Nanobody substitutions against anaerobic ribonucleoside-triphosphate reductase-activating protein

The nanobody (VHH) covered a surface of helices and loops on the anaerobic ribonucleoside-triphosphate reductase-activating protein from Bacillota, where acidic side chains lay among hydrophobic ones. All structures and outcomes here were computed by a predictive model, and real binding may differ.

Target sequence, possibly one domain of the protein: MHLRIAGIVSESVVDGPGVRYVVFGQGCPHACEDCQNPDTWDPKGGYETTTRELFKQIRKAPSCVRGVTLSGGEPFMQAAEMAELARRVHEIGMDVVTYTGYVYEELLIMAAEDPAVQLLLDQTDLLVDGPFKKDLKDIGLRFRGSSNQRLIDMKATRQQSKLVLLPEIK

Starting nanobody: QVQLVESGGGLVQAGGSLRLSCAASGITFSKFTMAWYRQDPGKQRALVARIFSNGGIYYDDSVKGRFTISRDNAKNTVHLQMNSLKPEDTAVYYCNADNRKAFLNYWGQGTQVTVSS

Backbone model:
């Protein structure tokens, strides 16, 4: 599948648990103040690649890479493509972290009419939801920029059919 | 030319009510997600309520139970009924129209809401 990305980081320790291969998707509707990735807002920016090419690179990642993080602008703008990549990542035993400027409750509403949103939710192991809020910025938070954002254990949430947050991480 | 025109702002006493309206033109209204945002002095715009094209609704926790968002696709309007108003609800309120798949995003000029104690 074709998708637009702003770039990748092959080994990150700040974009989820363990060492991550990070894909920064292109396009974001949120326009957050002091956004860390404002170059990702324009859906015509970045460059085109394929889920096949990205997966080929991910397969070559060193054994220390635990999984893939979907970040950038807004991954749910390209939900079908991101879900396909995530599905392939799971085939090789890696996990998937997804960062979103939406809140989980909104994603459920969107999924009701867009199957691609549901597919990406189904393929996400850890969801970091909520917009970055400058007034709630806290540099002491792990894997979050502001205190309104949540770390959602998606496997437990699906199993229990209710929102399950990860415990605080040291 | 796309236009979003807010109305219904003003001065009201705490505990009172206001109804904000936003009239949209130049878009296929039924395909857009409509929202109300607010901006406090010196702060970024923050989401108050969103009504999706499928009729799904999301409220920020600070307004849940007090505010009601609604849309009329026949009249191309979105409304925010604001009840039990508090001084902390004082802000400029903006109408927003968004089509995620088409990457279209439009804003109104804003309307001032002032809640006196």
């Amino acid at each position: 599948m074709h998708l637009r990305i702003a770039g990748i980081v092959s080994e990150s320790v700040v974009d989820g648990p363990g060492v991550r291969y990070v894909v920064f998707g292109q396009g974001c509707p949120h326009a957050c103040e002091d956004c860390q990735n404002p170059d990702t807002w324009d859906p015509k920016g970045g460059y085109e690649t394929t889920t096949r090419e990205l997966f080929k690179q991910i397969r070559k990642a060193p054994s220390c890479v635990r999984g893939v993080t979907l970040s950038g602008g807004e991954p749910f703008m390209q939900a079908a493509e991101m879900a396909e990549l995530a599905r392939r990542v799971h085939e090789i035993g890696m996990d998937v972290v997804t960062y979103t400027g939406y809140v989980y409750e909104e994603l459920l509403i969107m999924a009701a009419e867009d199957p691609a949103v549901q597919l990406l939710l189904d393929q996400t192991d850890l969801l970091v939801d909520g917009p970055f809020k400058k007034d709630l910025k806290d540099i002491g938070l792990r894997f979050r920029g502001s205190s309104n954002q949540r770390l959602i254990d998606m496997k437990a949430t699906r199993q229990q059919s209710k929102l399950v947050l990860l415990p605080e991480i040291k | 030319q796309v236009q979003l025109v807010e109305s219904g702002g003003g001065l009201v006493q705490a505990g009172g009510s206001l109804r904000l309206s936003c009239a949209a033109s130049g878009i296929t209204f039924s395909k857009f997600t409509m929202a109300w945002y607010r901006q406090d002095p010196g702060k970024q715009r923050a989401l108050v309520a969103r009504i999706f094209s499928n009729g799904g609704i999301y409220y920020d926790d600070s307004v849940k139970g007090r505010f009601t968002i609604s849309r009329d696709n026949a009249k191309n309007t979105v409304h925010l009924q604001m009840n039990s108003l508090k001084p902390e609800d004082t802000a400029v309120y903006y109408c927003n129209a968004d089509n995620r798949k088409a990457f279209l995003n439009y804003w109104g000029q804003g309307t001032q809401v002032t809640v006196s104690s």

Residues were numbered sequentially along each chain, without an antibody numbering scheme. Initially, CDR2 lay along the target helix bearing Glu106, Ile109, Met110 and Glu113, CDR3 reached the target's Met77, Tyr102 and Asp114, and the framework met its loops near Glu33 and Asp135. Each trial was compared with the parent sequence, the best design up to that point.

1. R50K/N54T, both in CDR2, lowered predicted affinity. Lys50 preserved the salt bridge that Arg50 had made with the target's Glu106. Thr54 still rested against the target's Glu113 but lacked Asn54's hydrogen bond to the Ile109 backbone, and the binder's Phe52 lost contact with Glu106. The shorter threonine may not have reached that backbone, although neither substitution was tested alone.

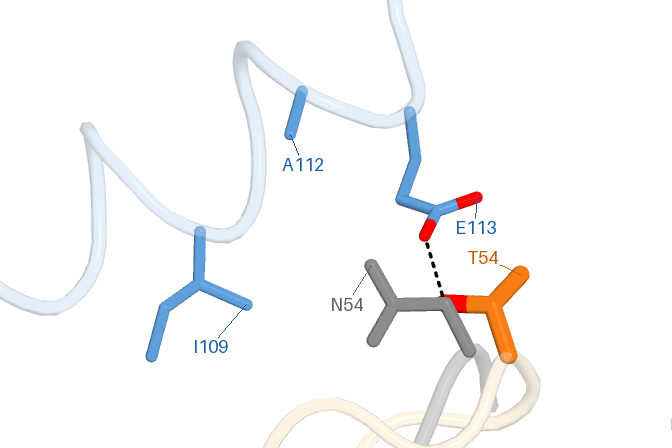
N54T beside target Ile109, Ala112 and Glu113, with the old side chain in gray, the new one in orange and target residues in blue. Throughout, dashed lines are the polar contacts of just the one model drawn; the text counts only contacts that most of the models share.

2. With F103G in CDR3, predicted affinity was higher. Phe103 had leaned on the target's Pro43 and Met77, which glycine only grazed. The lost contact did not explain the gain, but removing the ring may have relieved crowding or freed the loop's backbone. Gly103 entered the parent sequence.

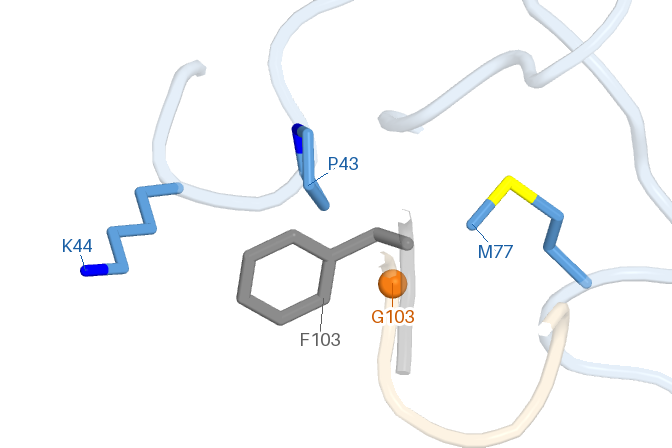
F103G with target Pro43, Lys44 and Met77.

3. F52H/S53E/Y58F in CDR2 gave a lower predicted affinity. His52 kept the phenylalanine's contacts with the target's Glu106, Ile109 and Met110 and added a hydrogen bond to Glu106. Ser53, however, had hydrogen-bonded to the target's Glu113, and Glu53 put a negative charge beside that carboxylate. Phe58 lost the tyrosine's contact with target Glu105, and the binder's Asn54 lost its bond to the Ile109 backbone. Repulsion was a plausible cause, though it was not isolated.

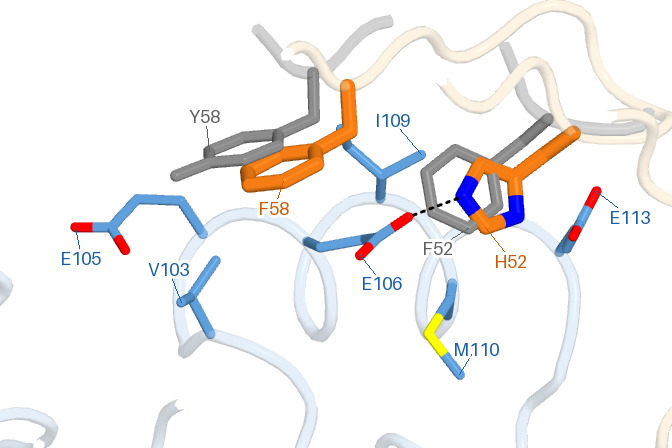
F52H and Y58F with target Val103, Glu105, Glu106, Ile109, Met110 and Glu113.

4. Predicted affinity was lower after R100H in CDR3. Arg100 had lain against the target's Met77, Tyr102 and Met110, hydrogen-bonded to the Phe76 backbone and formed a salt bridge with Asp114. The shorter, mostly neutral histidine managed only contact with Met110 and a hydrogen bond to Asp114, suggesting that it filled the site less well here. The binder also lost Lys101's salt bridge to Asp114 and Asn105's bond to the target's Pro29 backbone.

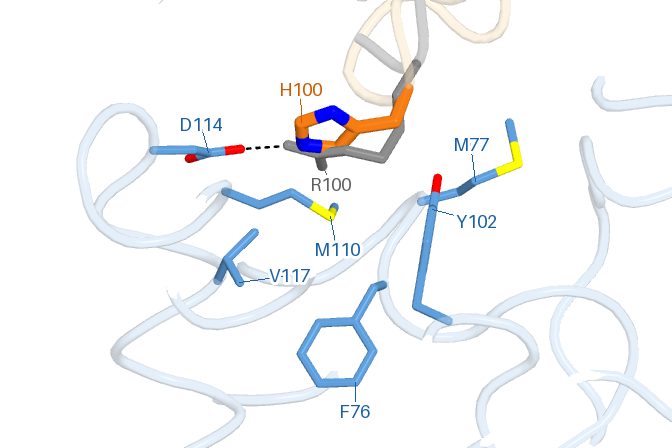
R100H among target Phe76, Met77, Tyr102, Met110 and Asp114.

5. N54R in CDR2 lowered predicted affinity. Despite its positive charge, arginine made no salt bridge with the target's Glu113. It lay against that residue and bonded to it through its own backbone, giving up the asparagine's bond to the Ile109 backbone. The binder's Phe52 and Gly56 gained contacts with Glu113, while Phe52 left Glu106 and Ser53 lost its Glu113 bond. A short amide seemed better suited to this part of the helix.

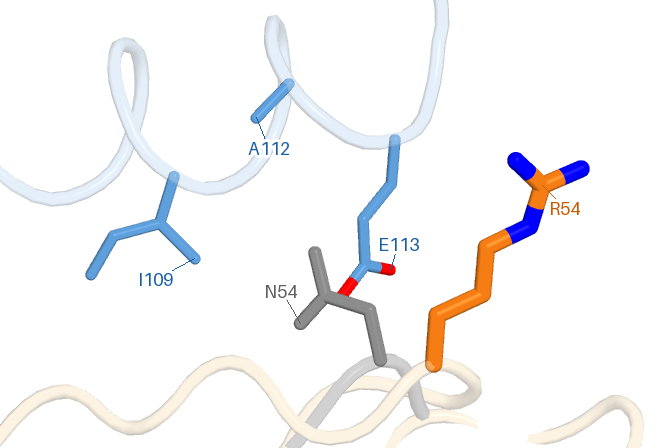
N54R near target Ile109, Ala112 and Glu113.

6. R100H/A102K in CDR3 came out lower in predicted affinity. His100 again retained only the target's Met110 and Asp114 from the arginine's wider set of partners, and the binder's Lys101 again lost its salt bridge. Neither alanine nor lysine at binder position 102 made lasting contact with the target, so the result probably reflected the histidine, as in trial 4.

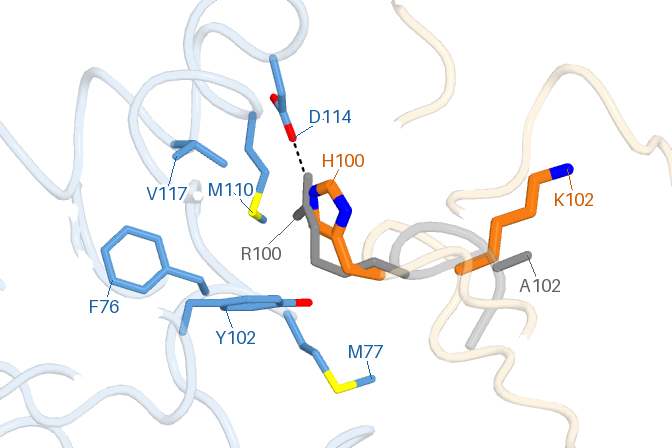
R100H and A102K with target Phe76, Met77, Tyr102, Met110 and Asp114.

7. For I57T/R100Y/A102K, spanning CDR2 and CDR3, predicted affinity was higher. Tyr100 gave up the arginine's contacts with the target's Phe76, Met77 and Tyr102, but lay against Met110 and Val117 and hydrogen-bonded to Asp114. A ring with a hydroxyl could plausibly serve both the hydrophobic residues and the acid. Thr57, like isoleucine, only skimmed target Ile109, and Lys102 brushed target Pro43. The framework lost Lys43's salt bridge to target Asp135 and Gln44's bond to the Phe132 backbone. No substitution could be credited alone, and all three were carried forward.

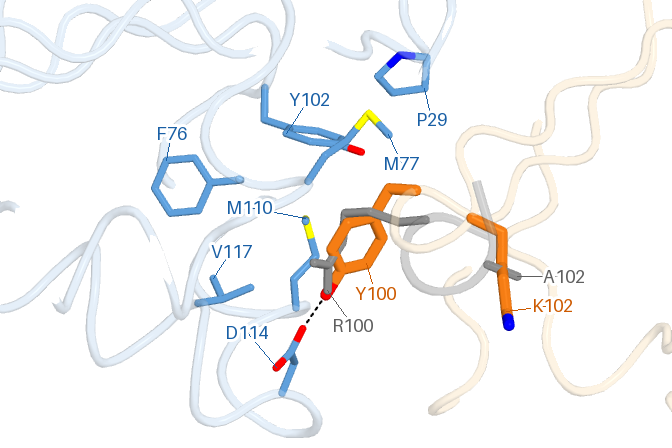
R100Y and A102K with target Met77, Tyr102, Met110, Asp114 and Val117.

8. F52V in CDR2 left predicted affinity much lower. Phe52 had spread across the target's Glu106, Ile109 and Met110. The valine variant could not be placed reliably on the target, so its contacts were unknown. A small branched side chain was probably unable to cover the helix face as the ring had.

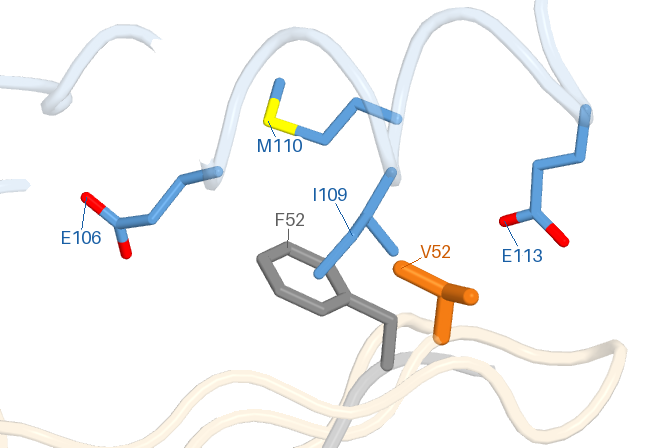
F52V with target Glu106, Ile109, Met110 and Glu113.

9. Predicted affinity was far lower with Y100H/L104E in CDR3. His100 kept the tyrosine's contacts with the target's Met110 and Asp114 but exchanged Val117 for Met77. Leu104 had made no consistent contact, and Glu104 only grazed Met77, adding a negative charge near an already acidic surface. The framework regained its bonds to target Asp135 and Phe132, evidently without making up the difference.

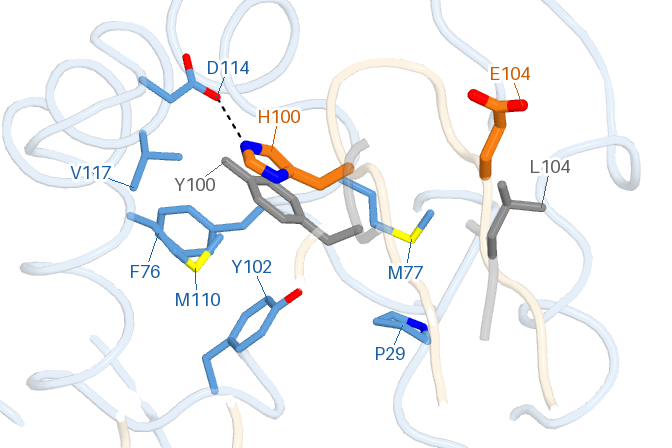
Y100H and L104E with target Met77, Met110, Asp114 and Val117.

10. N54R/Y100W resulted in a much lower predicted affinity. Arg54 again forfeited the bond to the target's Ile109 backbone. Trp100 added the target's Phe76 and Met77 to the tyrosine's hydrophobic partners but made no hydrogen bond to Asp114. Since N54R had already been unfavorable alone, the tryptophan's share of the loss was uncertain.

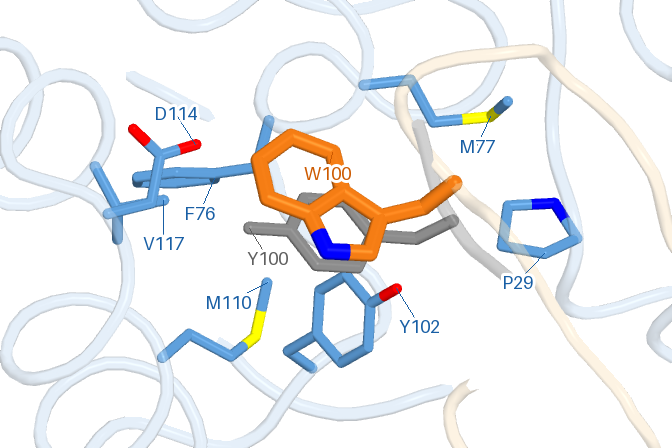
Y100W among target Phe76, Met77, Met110, Asp114 and Val117.

11. F52H/G103V/N105M made predicted affinity much lower. His52 hydrogen-bonded to the target's Glu106 and stayed against Ile109 and Met110. In CDR3, Val103 pressed on target Pro43, which glycine had scarcely reached, and Met105 replaced the asparagine's bond to the target's Pro29 backbone with nonpolar contact. The whole binder shifted, rearranging its framework contacts and separating its Tyr58 from target Glu105. Renewed bulk at position 103 may have contributed, but the effects could not be separated.

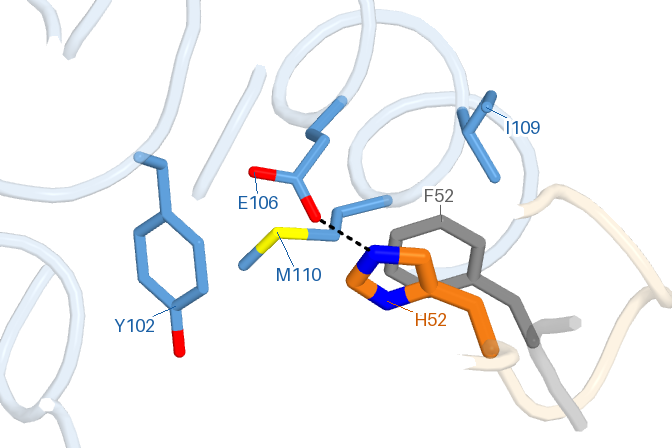
F52H with target Tyr102, Glu106, Ile109 and Met110.

12. With Y100H alone, predicted affinity was far lower. As in trial 9, histidine touched the target's Met77 and Met110 and bonded to Asp114 but lost Val117, while the binder's Lys43 regained its Asp135 salt bridge. The glutamate in that trial was therefore not needed for a large loss. In this loop, the smaller ring apparently covered the hydrophobic patch less well than tyrosine.

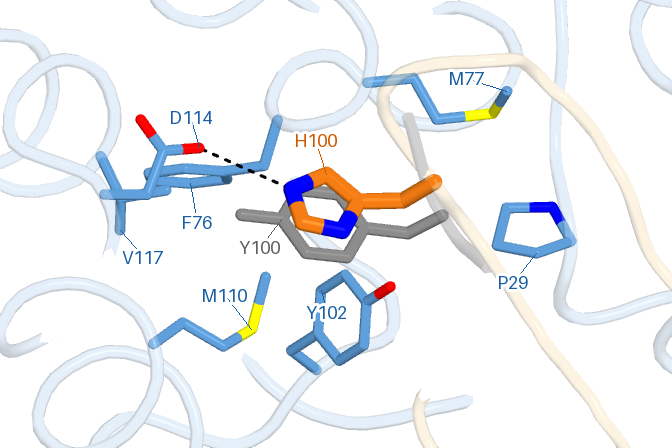
Y100H with target Met77, Met110, Asp114 and Val117.

13. With D98M/Y100H in CDR3, predicted affinity was higher. Asp98 had hardly reached the target's Pro29 and Tyr102, whereas Met98 settled against both. His100 left the tyrosine's partners Asp114 and Val117, nestled among the target's Phe76, Met77, Tyr102 and Met110, and hydrogen-bonded to Tyr102 and the Phe76 backbone. The binder's Gln44 gained bonds to target Asp34 and Asp135, and its Asn105 to the His30 backbone. Comparison with trial 12 showed that D98M made the difference when histidine was present. Replacing a charge beside two rings with a flexible hydrophobic chain probably helped seat the loop. Both substitutions joined the parent sequence.

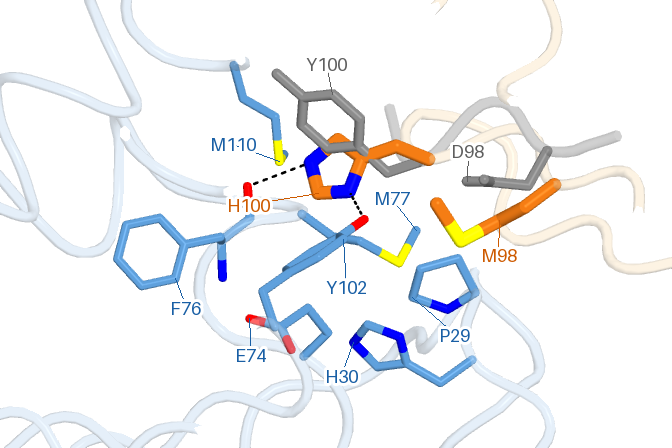
D98M and Y100H with target Pro29, Phe76, Met77, Tyr102 and Met110.

14. K102L in CDR3 left predicted affinity essentially unchanged. Lysine and leucine both made only glancing contact with the target's Pro43 and Met77, consistent with a peripheral position where charge mattered little. The parent sequence kept Lys102.

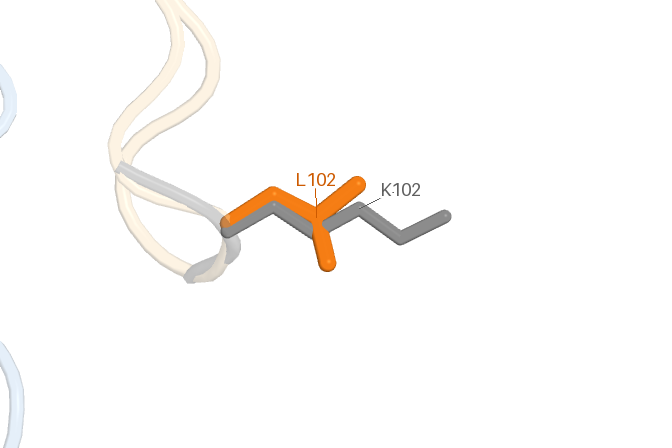
K102L, with no target residue near enough to be drawn.

15. Predicted affinity was much lower for N54L/M98L/H100R. Leu54 had no amide to bond to the target's Ile109 backbone. Leu98 touched target Pro29 but, unlike methionine, missed Tyr102. Arg100 kept the histidine's contacts with target Phe76, Met77 and Met110 and formed a salt bridge with Asp114, yet it too lost Tyr102. The binder's Gln44 also traded its bonds to target Asp34 and Asp135 for others. Losing the target's Tyr102 may have mattered, although no single substitution could be blamed.

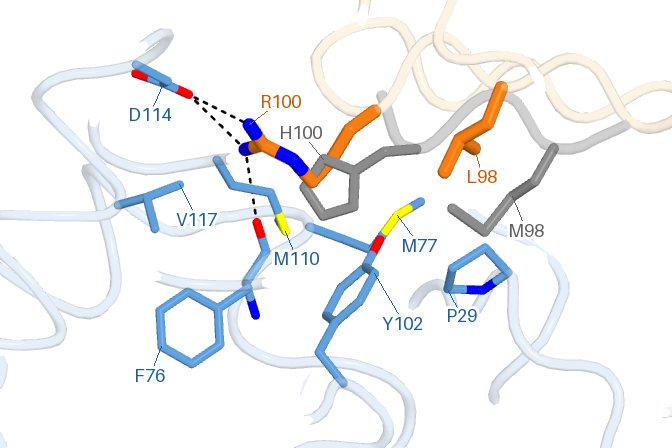
M98L and H100R with target Pro29, Phe76, Met77, Tyr102, Met110 and Asp114.

16. G103N in CDR3 gave a far lower predicted affinity. Glycine had lightly touched the target's Cys28, Pro29, Pro43 and Met77, while asparagine pressed against the last two. The binder gained contacts with target Glu113 and Asp114, but its Gln44 lost those with Asp34, Lys134 and Asp135. As with phenylalanine and valine, a side chain here may have prevented the loop from sitting closely.

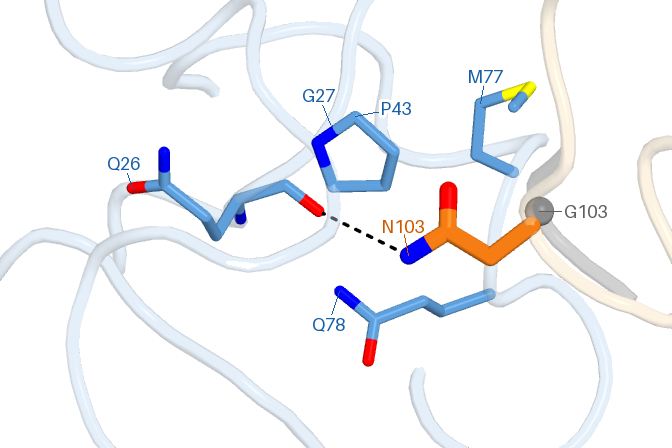
G103N, with the old binder laid onto the new pose, near target Gly27, Pro43, Met77 and Gln78.

The best design came from trial 13 and differed from the start by I57T/D98M/R100H/A102K/F103G. Its predicted affinity was far higher than the starting nanobody's, and its interface was modelled with confidence.

Final nanobody: QVQLVESGGGLVQAGGSLRLSCAASGITFSKFTMAWYRQDPGKQRALVARIFSNGGTYYDDSVKGRFTISRDNAKNTVHLQMNSLKPEDTAVYYCNAMNHKKGLNYWGQGTQVTVSS

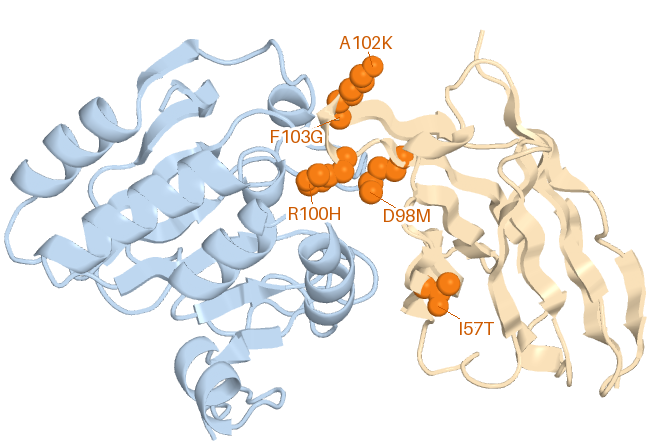
The final complex, with the target in pale blue, the binder in pale orange and side chains that differ from the start as orange spheres.

In CDR3, the predictions favored a flexible hydrophobic side chain at position 98, methionine, against the target's Pro29 and Tyr102, together with a histidine at 100 that could fit and hydrogen-bond among target Phe76, Met77, Tyr102 and Met110. They favored glycine at binder position 103 and tolerated lysine or leucine at 102. In CDR2, they favored an aromatic Phe52 over the target's Ile109 and Met110 and a short amide, Asn54, bonded to the Ile109 backbone.

The final model also relied on salt bridges from the binder's Arg45, Arg50 and Lys101 to the target's Glu33, Glu106 and Asp114, respectively. Binder Tyr58 covered target Val103, Glu105 and Glu106, while Gln44 and Asn105 hydrogen-bonded to the target's loops. The predictions argued against valine at binder position 52, arginine at 54, added bulk at 103, and His100 alongside Asp98. Less certainly, they disfavored an acidic residue next to the target's Glu113.